# Mutating an antibody against a Leifsonia DUF5659 protein

The target was the DUF5659 domain-containing protein from Leifsonia sp. 71-9, possibly just one domain of it.

Target sequence: MTRQEALDIMQNEDLEQFAFFGLPYHPNRVLIYKRGAQWIVENTDERAAPGATRTFVSEEGALDLFVERLRLSAVE

Starting antibody Fv, numbered sequentially along each chain: VH: QVQLVQSGGGVVQPRRSLRLSCAASGFTFSDSYMHWVRQAPGKGLEWVAVIKRDENKKYYADSVKGRFTVSRDNSKNTLYLQMNSLRAEDTSVYYCARIPYNLEFGFILYNVLGTWGQGTLVTVSS VL: QPVLTQPPSASGSPGQRVTISCSGSSSNIRRGDVNWYQQLPGTAPKLLIYSDYLRPSGVPDRFSGSKSGTSASLAISGLQSEDEAVYYCAAGDISRKGRVVFGGGTKLTVL

Structure prediction before any mutation:
Amino acid sequence: MTRQEALDIMQNEDLEQFAFFGLPYHPNRVLIYKRGAQWIVENTDERAAPGATRTFVSEEGALDLFVERLRLSAVE
Amino acid sequence: QVQLVQSGGGVVQPRRSLRLSCAASGFTFSDSYMHWVRQAPGKGLEWVAVIKRDENKKYYADSVKGRFTVSRDNSKNTLYLQMNSLRAEDTSVYYCARIPYNLEFGFILYNVLGTWGQGTLVTVSS
Amino acid sequence: QPVLTQPPSASGSPGQRVTISCSGSSSNIRRGDVNWYQQLPGTAPKLLIYSDYLRPSGVPDRFSGSKSGTSASLAISGLQSEDEAVYYCAAGDISRKGRVVFGGGTKLTVL
Repeated sequence: MTRQEALDIMQNEDLEQFAFFGLPYHPNRVLIYKRGAQWIVENTDERAAPGATRTFVSEEGALDLFVERLRLSAVE
Repeated sequence: QVQLVQSGGGVVQPRRSLRLSCAASGFTFSDSYMHWVRQAPGKGLEWVAVIKRDENKKYYADSVKGRFTVSRDNSKNTLYLQMNSLRAEDTSVYYCARIPYNLEFGFILYNVLGTWGQGTLVTVSS
Repeated sequence: QPVLTQPPSASGSPGQRVTISCSGSSSNIRRGDVNWYQQLPGTAPKLLIYSDYLRPSGVPDRFSGSKSGTSASLAISGLQSEDEAVYYCAAGDISRKGRVVFGGGTKLTVL
């Protein structure tokens, strides 16, 4: 999905509270960020340790997984 | 420099209406979620409303639902609060506030009120 | 009534450490982010702590936040006379979408 589509989904489904976009890491969040030419999606545990890391060559592929993980967080 | 400049307060009789304005500068207003928070004289903070990036997602405190309407004009960088059917208990200083945003994504931490306007006093009395 | 519970007052002497508690629920403090605001008399609130423990630029490191279970805490070390203010905790609530819930505020007096 595009960045605009992801932003629209996040606001309309109230998913923002499960995301984090900065450093230092925050516990129990879904993260998306760019490192070099790669897009990274990962989760943090209750100690803010990153895991479940996936790497994508495109923002669109990364955003698909990012939104999927946010939706899973909302069901817990 | 990020600024929120408020206007539209004053003294008003019960059951009348008033509209508050909050003019924004120094950030991308259309990407920011905006909040209204009020504080009765000598009392604590009470959350009033939020509006997300557009008119499609708005939430209200139970104390104002059905009487107050939050709105925004992204072309004028202005947030509004329309207050109808005003009551004595609505007497407060009203603050607009924005969440900070992440420069990488252009949106920000969901419930963090990083910048506040100067406050506007609304007095509801006979 | 405020959704989050804070003591109405706290006090300390200059140089001491004080803590201000904030009690809530699983849907707000435990699972949501906790923020703290400082309000000096006659002014708008100012963000002091966000995301449980992060400090915005310009906030001294003698202010710290923490959270355990359904409780959060603001600690102020090296207490100074200018710290005399009302302190509010706030959180999002995963059960009440889009909402911010506040504590009742704690008036800190520096003796």

Every structure and every effect on binding described here was computed rather than measured.

## 1. Heavy L109Y

Changing L to Y at heavy position 109 left computed binding about the same. This residue in CDR-H3, the third heavy-chain binding loop, made no lasting contact with the target as either leucine or tyrosine. The aromatic ring found no partner, and the starting design remained the baseline.

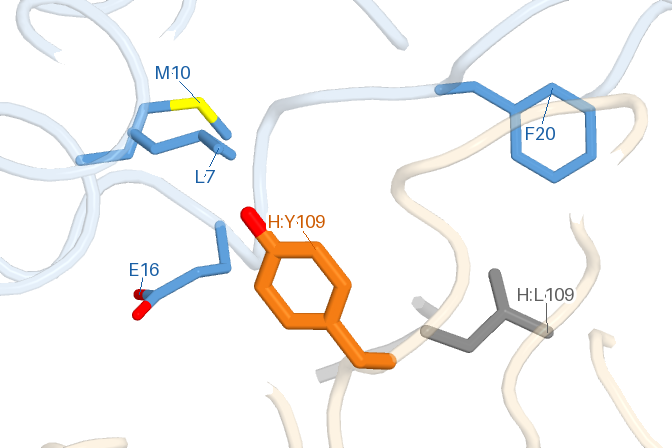
Heavy L109Y is shown with the old side chain in gray, the new one in orange, and target L7, M10, E16 and F20 in blue. In every panel, a dashed line is a polar contact in that particular model; the text goes by what most predictions agree on, which may be fewer bonds.

## 2. Heavy R53M

The mutation of R to M at heavy position 53, in CDR-H2, was predicted to diminish binding. Arginine had formed a salt bridge with target D8, hydrogen-bonded to the backbone of target L7, and rested against target L7 and Q11. Methionine kept only the packing and a hydrogen bond from its own backbone, both with Q11.

Nearby, heavy D54 lost its hydrogen bond to target Q11, while the bond to target H26 passed from light S51 to light D33. Methionine is long and flexible but uncharged, so losing arginine's polar grip on this target helix was the likely cost. Arginine stayed.

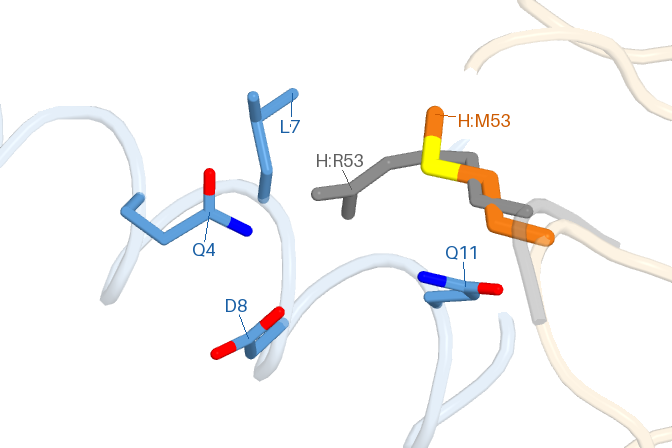
Heavy R53M is shown beside target Q4, L7, D8 and Q11.

## 3. Heavy Y59W

With Y to W at heavy position 59, computed binding went down sharply. This CDR-H2 tyrosine had lain against target D14 and hydrogen-bonded to it. The tryptophan variant could not be placed reliably on the target, so its contacts were unknown. Tryptophan is bulkier and lacks the hydroxyl that suits an aspartate partner, and either difference may have mattered. The mutation was dropped.

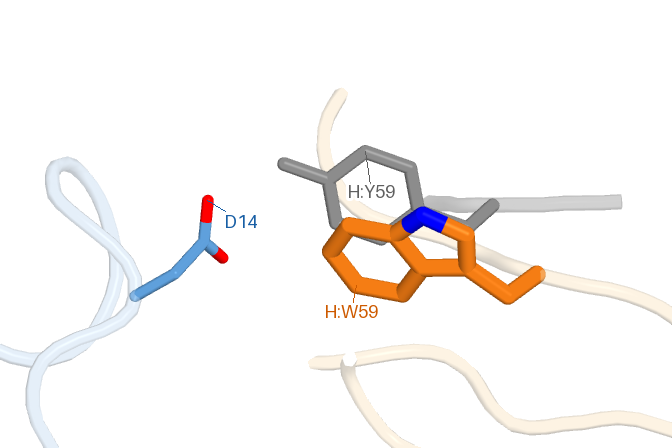
Heavy Y59W is shown next to target D14.

## 4. Heavy L109I

Swapping L for I at heavy position 109 made no appreciable difference to predicted binding. Isoleucine branches closer to the backbone than leucine but is similar in size and hydrophobicity, and neither engaged the target consistently. The baseline was unchanged.

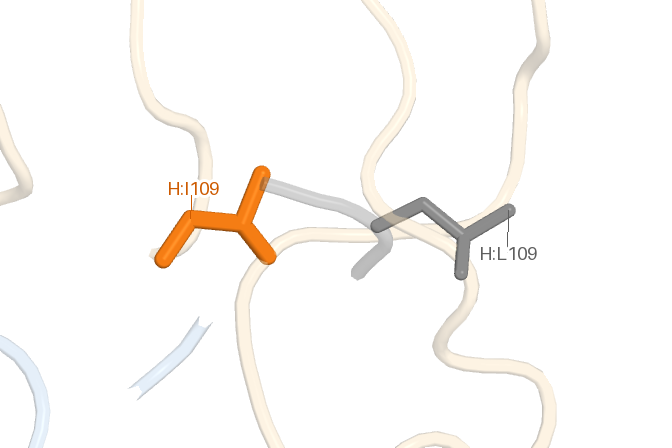
Heavy L109I is shown with the old binder laid onto the new pose and no target residue near enough to draw.

## 5. Light D93E

Computed binding held steady after D to E at light position 93, in CDR-L3. The mutation lengthened the side chain while keeping its negative charge, and neither residue had a persistent target contact. Neighboring light I94 stopped packing against target Q17 at no evident cost, which suggested that this contact contributed little. Aspartate was retained.

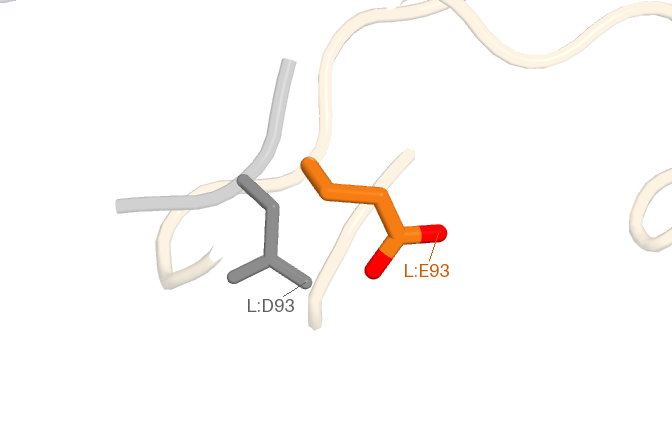
Light D93E is shown with no target residue close enough to appear.

## 6. Heavy R53W

Mutating R to W at heavy position 53 was predicted to diminish binding severely. No dependable arrangement of the complex emerged to compare with arginine's contacts to target L7, D8 and Q11. Like methionine, tryptophan cannot form a salt bridge with D8, and its broad, rigid ring may also have fitted poorly against the helix. Both replacements pointed to a need for a slender, positively charged side chain, and the baseline kept its arginine.

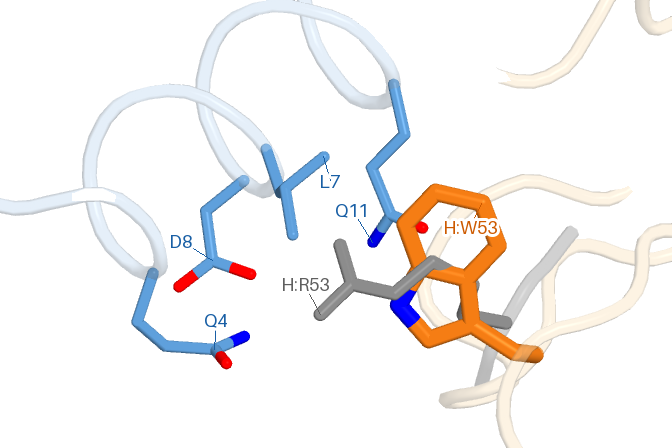
Heavy R53W is shown with the variant laid onto the earlier design's pose, near target Q4, L7, D8 and Q11.

## 7. Light G32I

The step from G to I at light position 32 had essentially no effect on computed binding. This CDR-L1 glycine had only grazed target R29, and isoleucine established no regular contact at all. The added hydrophobic bulk was tolerated but apparently had nothing to settle against, so it was not carried forward.

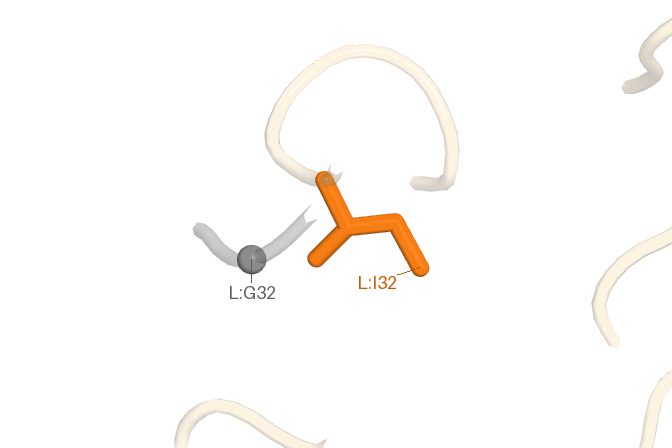
Light G32I is shown without target residues, none being within drawing range.

## 8. Heavy F105G

Predicted binding was little changed by F to G at heavy position 105. The phenylalanine, in CDR-H3, had nestled against target R3, F21, I32 and W39, whereas glycine made no sustained contact. Removing a ring from such a hydrophobic patch would usually be expected to hurt, and the contacts did not explain why it was tolerated. A residue can touch the target extensively without being essential. With nothing gained, phenylalanine stayed.

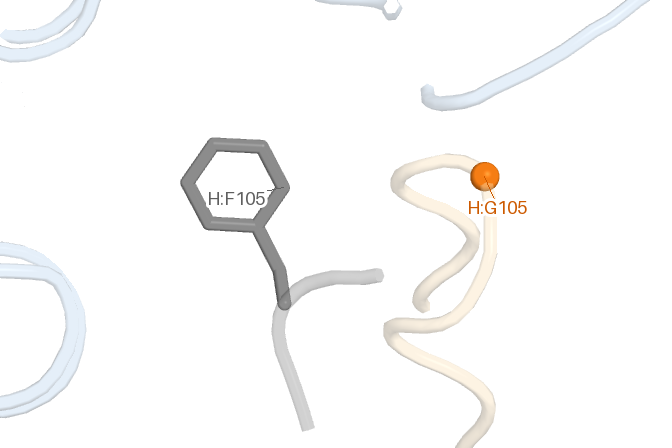
Heavy F105G is shown with the old binder superimposed on the new pose and no target residue near enough to include.

## 9. Heavy Y110R

Replacing Y with R at heavy position 110 left predicted binding roughly where it was. The CDR-H3 tyrosine had packed against target E16 and Q17. Arginine might have paired with the acidic E16, but it formed no stable target contact, and heavy F105 also lost touch with target I32 and W39. Nothing in the contacts showed what offset these losses. The starting design was still the baseline.

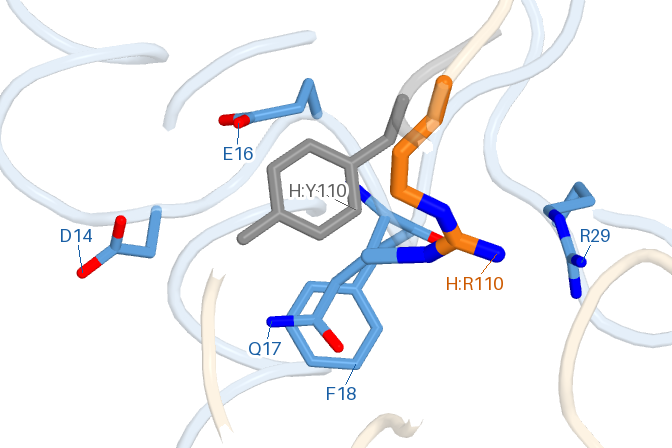
Heavy Y110R is shown with target D14, E16, Q17, F18 and R29.

## 10. Heavy I108P

The mutation of I to P at heavy position 108 was predicted to boost binding. Isoleucine had made no consistent contact with the target, but proline packed against M10 in a target helix. Its compact, nonpolar ring is a reasonable match for methionine. Proline also restricts the backbone, so it may have helped hold CDR-H3 in a shape suited to this surface. This variant became the baseline.

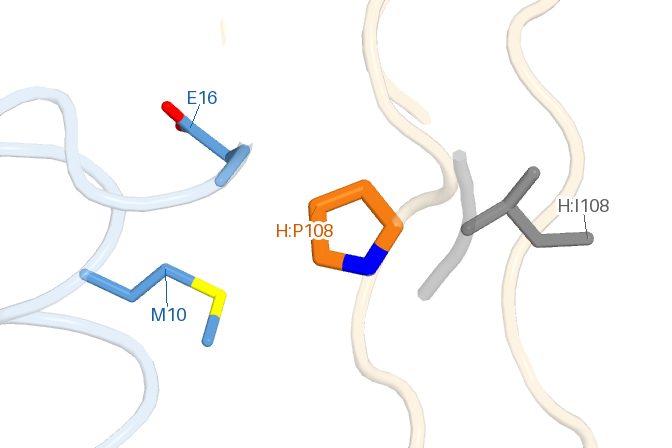
Heavy I108P is shown alongside target M10 and E16.

## 11. Heavy L109Y

On the baseline carrying heavy P108, computed binding went up with L to Y at heavy position 109. Leucine still had no lasting target contact, while tyrosine now lay against target F21, a favorable pairing of aromatic side chains.

The same mutation had been neutral in step 1, and the two baselines differed only at heavy position 108. Proline therefore seems to have arranged the loop so that the tyrosine could reach F21. A neutral mutation can become useful once its neighbor changes. The new baseline carried both heavy P108 and Y109.

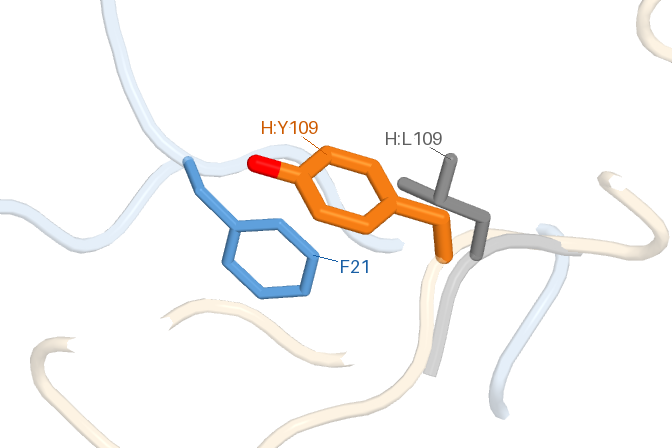
Heavy L109Y is shown beside target F21.

## 12. Light L54N

Changing L to N at light position 54, in CDR-L2, produced no clear shift in computed binding. Leucine had rested on target P24, whereas asparagine hydrogen-bonded to the backbone of target L23. Light Y53 took up the packing against P24, so the exchange may simply have balanced out. Leucine remained in the baseline.

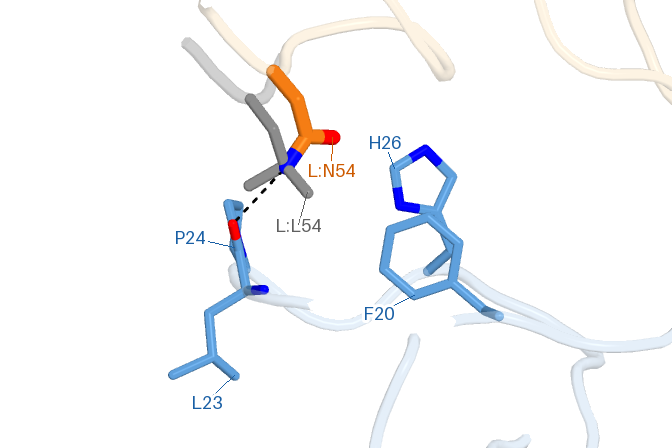
Light L54N is shown with target F20, L23, P24 and H26.

## 13. Heavy F105L

Computed binding stayed about level with F to L at heavy position 105. In this baseline, phenylalanine lay against target I32, Y33 and W39. Leucine preserved the contacts with I32 and W39 and touched target E59 in place of Y33. Together with the earlier glycine result, this suggested that the position did not need an aromatic ring. The mutation was not adopted.

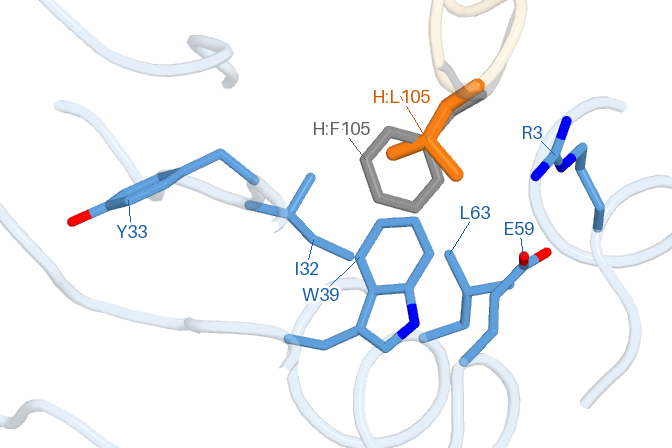
Heavy F105L is shown among target R3, I32, Y33, W39, E59 and L63.

## 14. Heavy Y110D

After Y to D at heavy position 110, computed binding went down. Aspartate still packed against target E16 and Q17, as tyrosine had, and heavy R53 even gained a hydrogen bond to target Q11. However, the mutation put a negative charge beside the acidic E16 and shortened the side chain, either of which could have been unfavorable. Touching the same residues did not guarantee an equally good interaction, and tyrosine was kept.

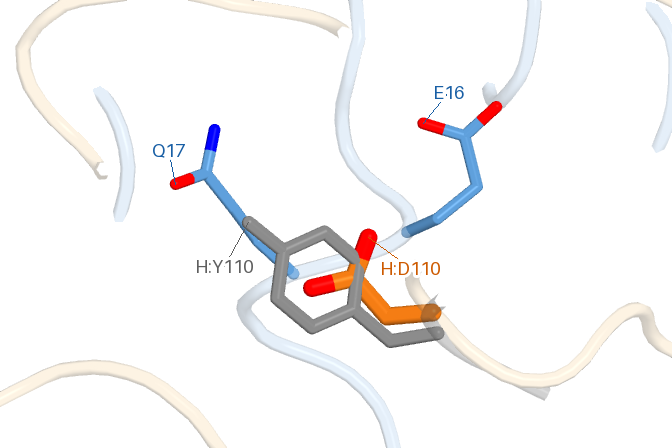
Heavy Y110D is shown next to target E16 and Q17.

## 15. Heavy Y110L

The mutation of Y to L at heavy position 110 was predicted to diminish binding greatly. Leucine held on to target E16 but lost Q17, and the changes spread. Heavy P108 left target M10, heavy F107 left target A6, and heavy K57 stopped packing against target Q11. New hydrogen bonds from heavy R53 to target L7 and Q11, and packing of heavy F105 on target F21, evidently did not compensate.

Since leucine is uncharged, repulsion could not explain both poor results at this position. Tyrosine and arginine share long side chains with polar ends, which may suit this polar patch better than shorter ones, although arginine was tried only on the starting baseline. Tyrosine stayed.

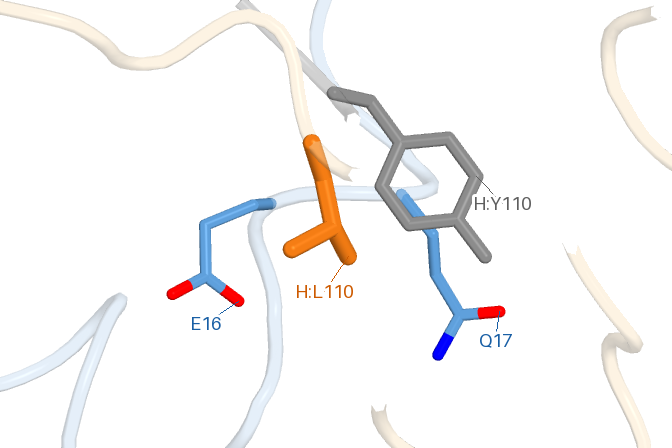
Heavy Y110L is shown against target E16 and Q17.

## The resulting design

The best design was the baseline from step 11, carrying heavy I108P and L109Y. Its computed binding was far better than that of the starting antibody, and its interface was modelled with moderate confidence.

Final sequences: VH: QVQLVQSGGGVVQPRRSLRLSCAASGFTFSDSYMHWVRQAPGKGLEWVAVIKRDENKKYYADSVKGRFTVSRDNSKNTLYLQMNSLRAEDTSVYYCARIPYNLEFGFPYYNVLGTWGQGTLVTVSS VL: QPVLTQPPSASGSPGQRVTISCSGSSSNIRRGDVNWYQQLPGTAPKLLIYSDYLRPSGVPDRFSGSKSGTSASLAISGLQSEDEAVYYCAAGDISRKGRVVFGGGTKLTVL

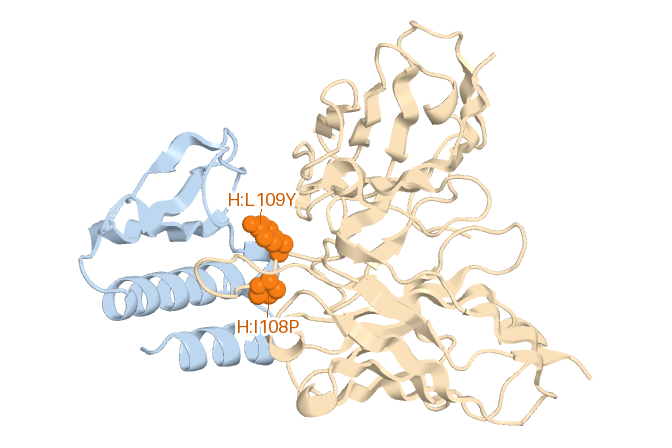
The whole final complex is shown with the target in pale blue, the binder in pale orange, and the side chains that differ from the start as orange spheres.

## What this target wants from a binder

The predictions favored polar partners for the target's acidic residues: positively charged heavy R53 at target D8, and hydroxyl-bearing heavy Y59 at target D14. Heavy Y33, K52 and K57 extended this network around target Q11, D14 and E16, although no step tested them.

They also favored nonpolar packing from CDR-H3, with proline at heavy 108 against target M10 and, alongside it, tyrosine at heavy 109 against target F21. The untested heavy F107 sat among the same hydrophobic target residues and their neighbors. At heavy 110, tyrosine against target E16 and Q17 was the best-supported choice.

Heavy 105 and light 32, 54 and 93 tolerated the replacements tried but offered no predicted gain. The changes to avoid, by these predictions, were methionine or tryptophan at heavy 53, tryptophan at heavy 59, and aspartate or leucine at heavy 110.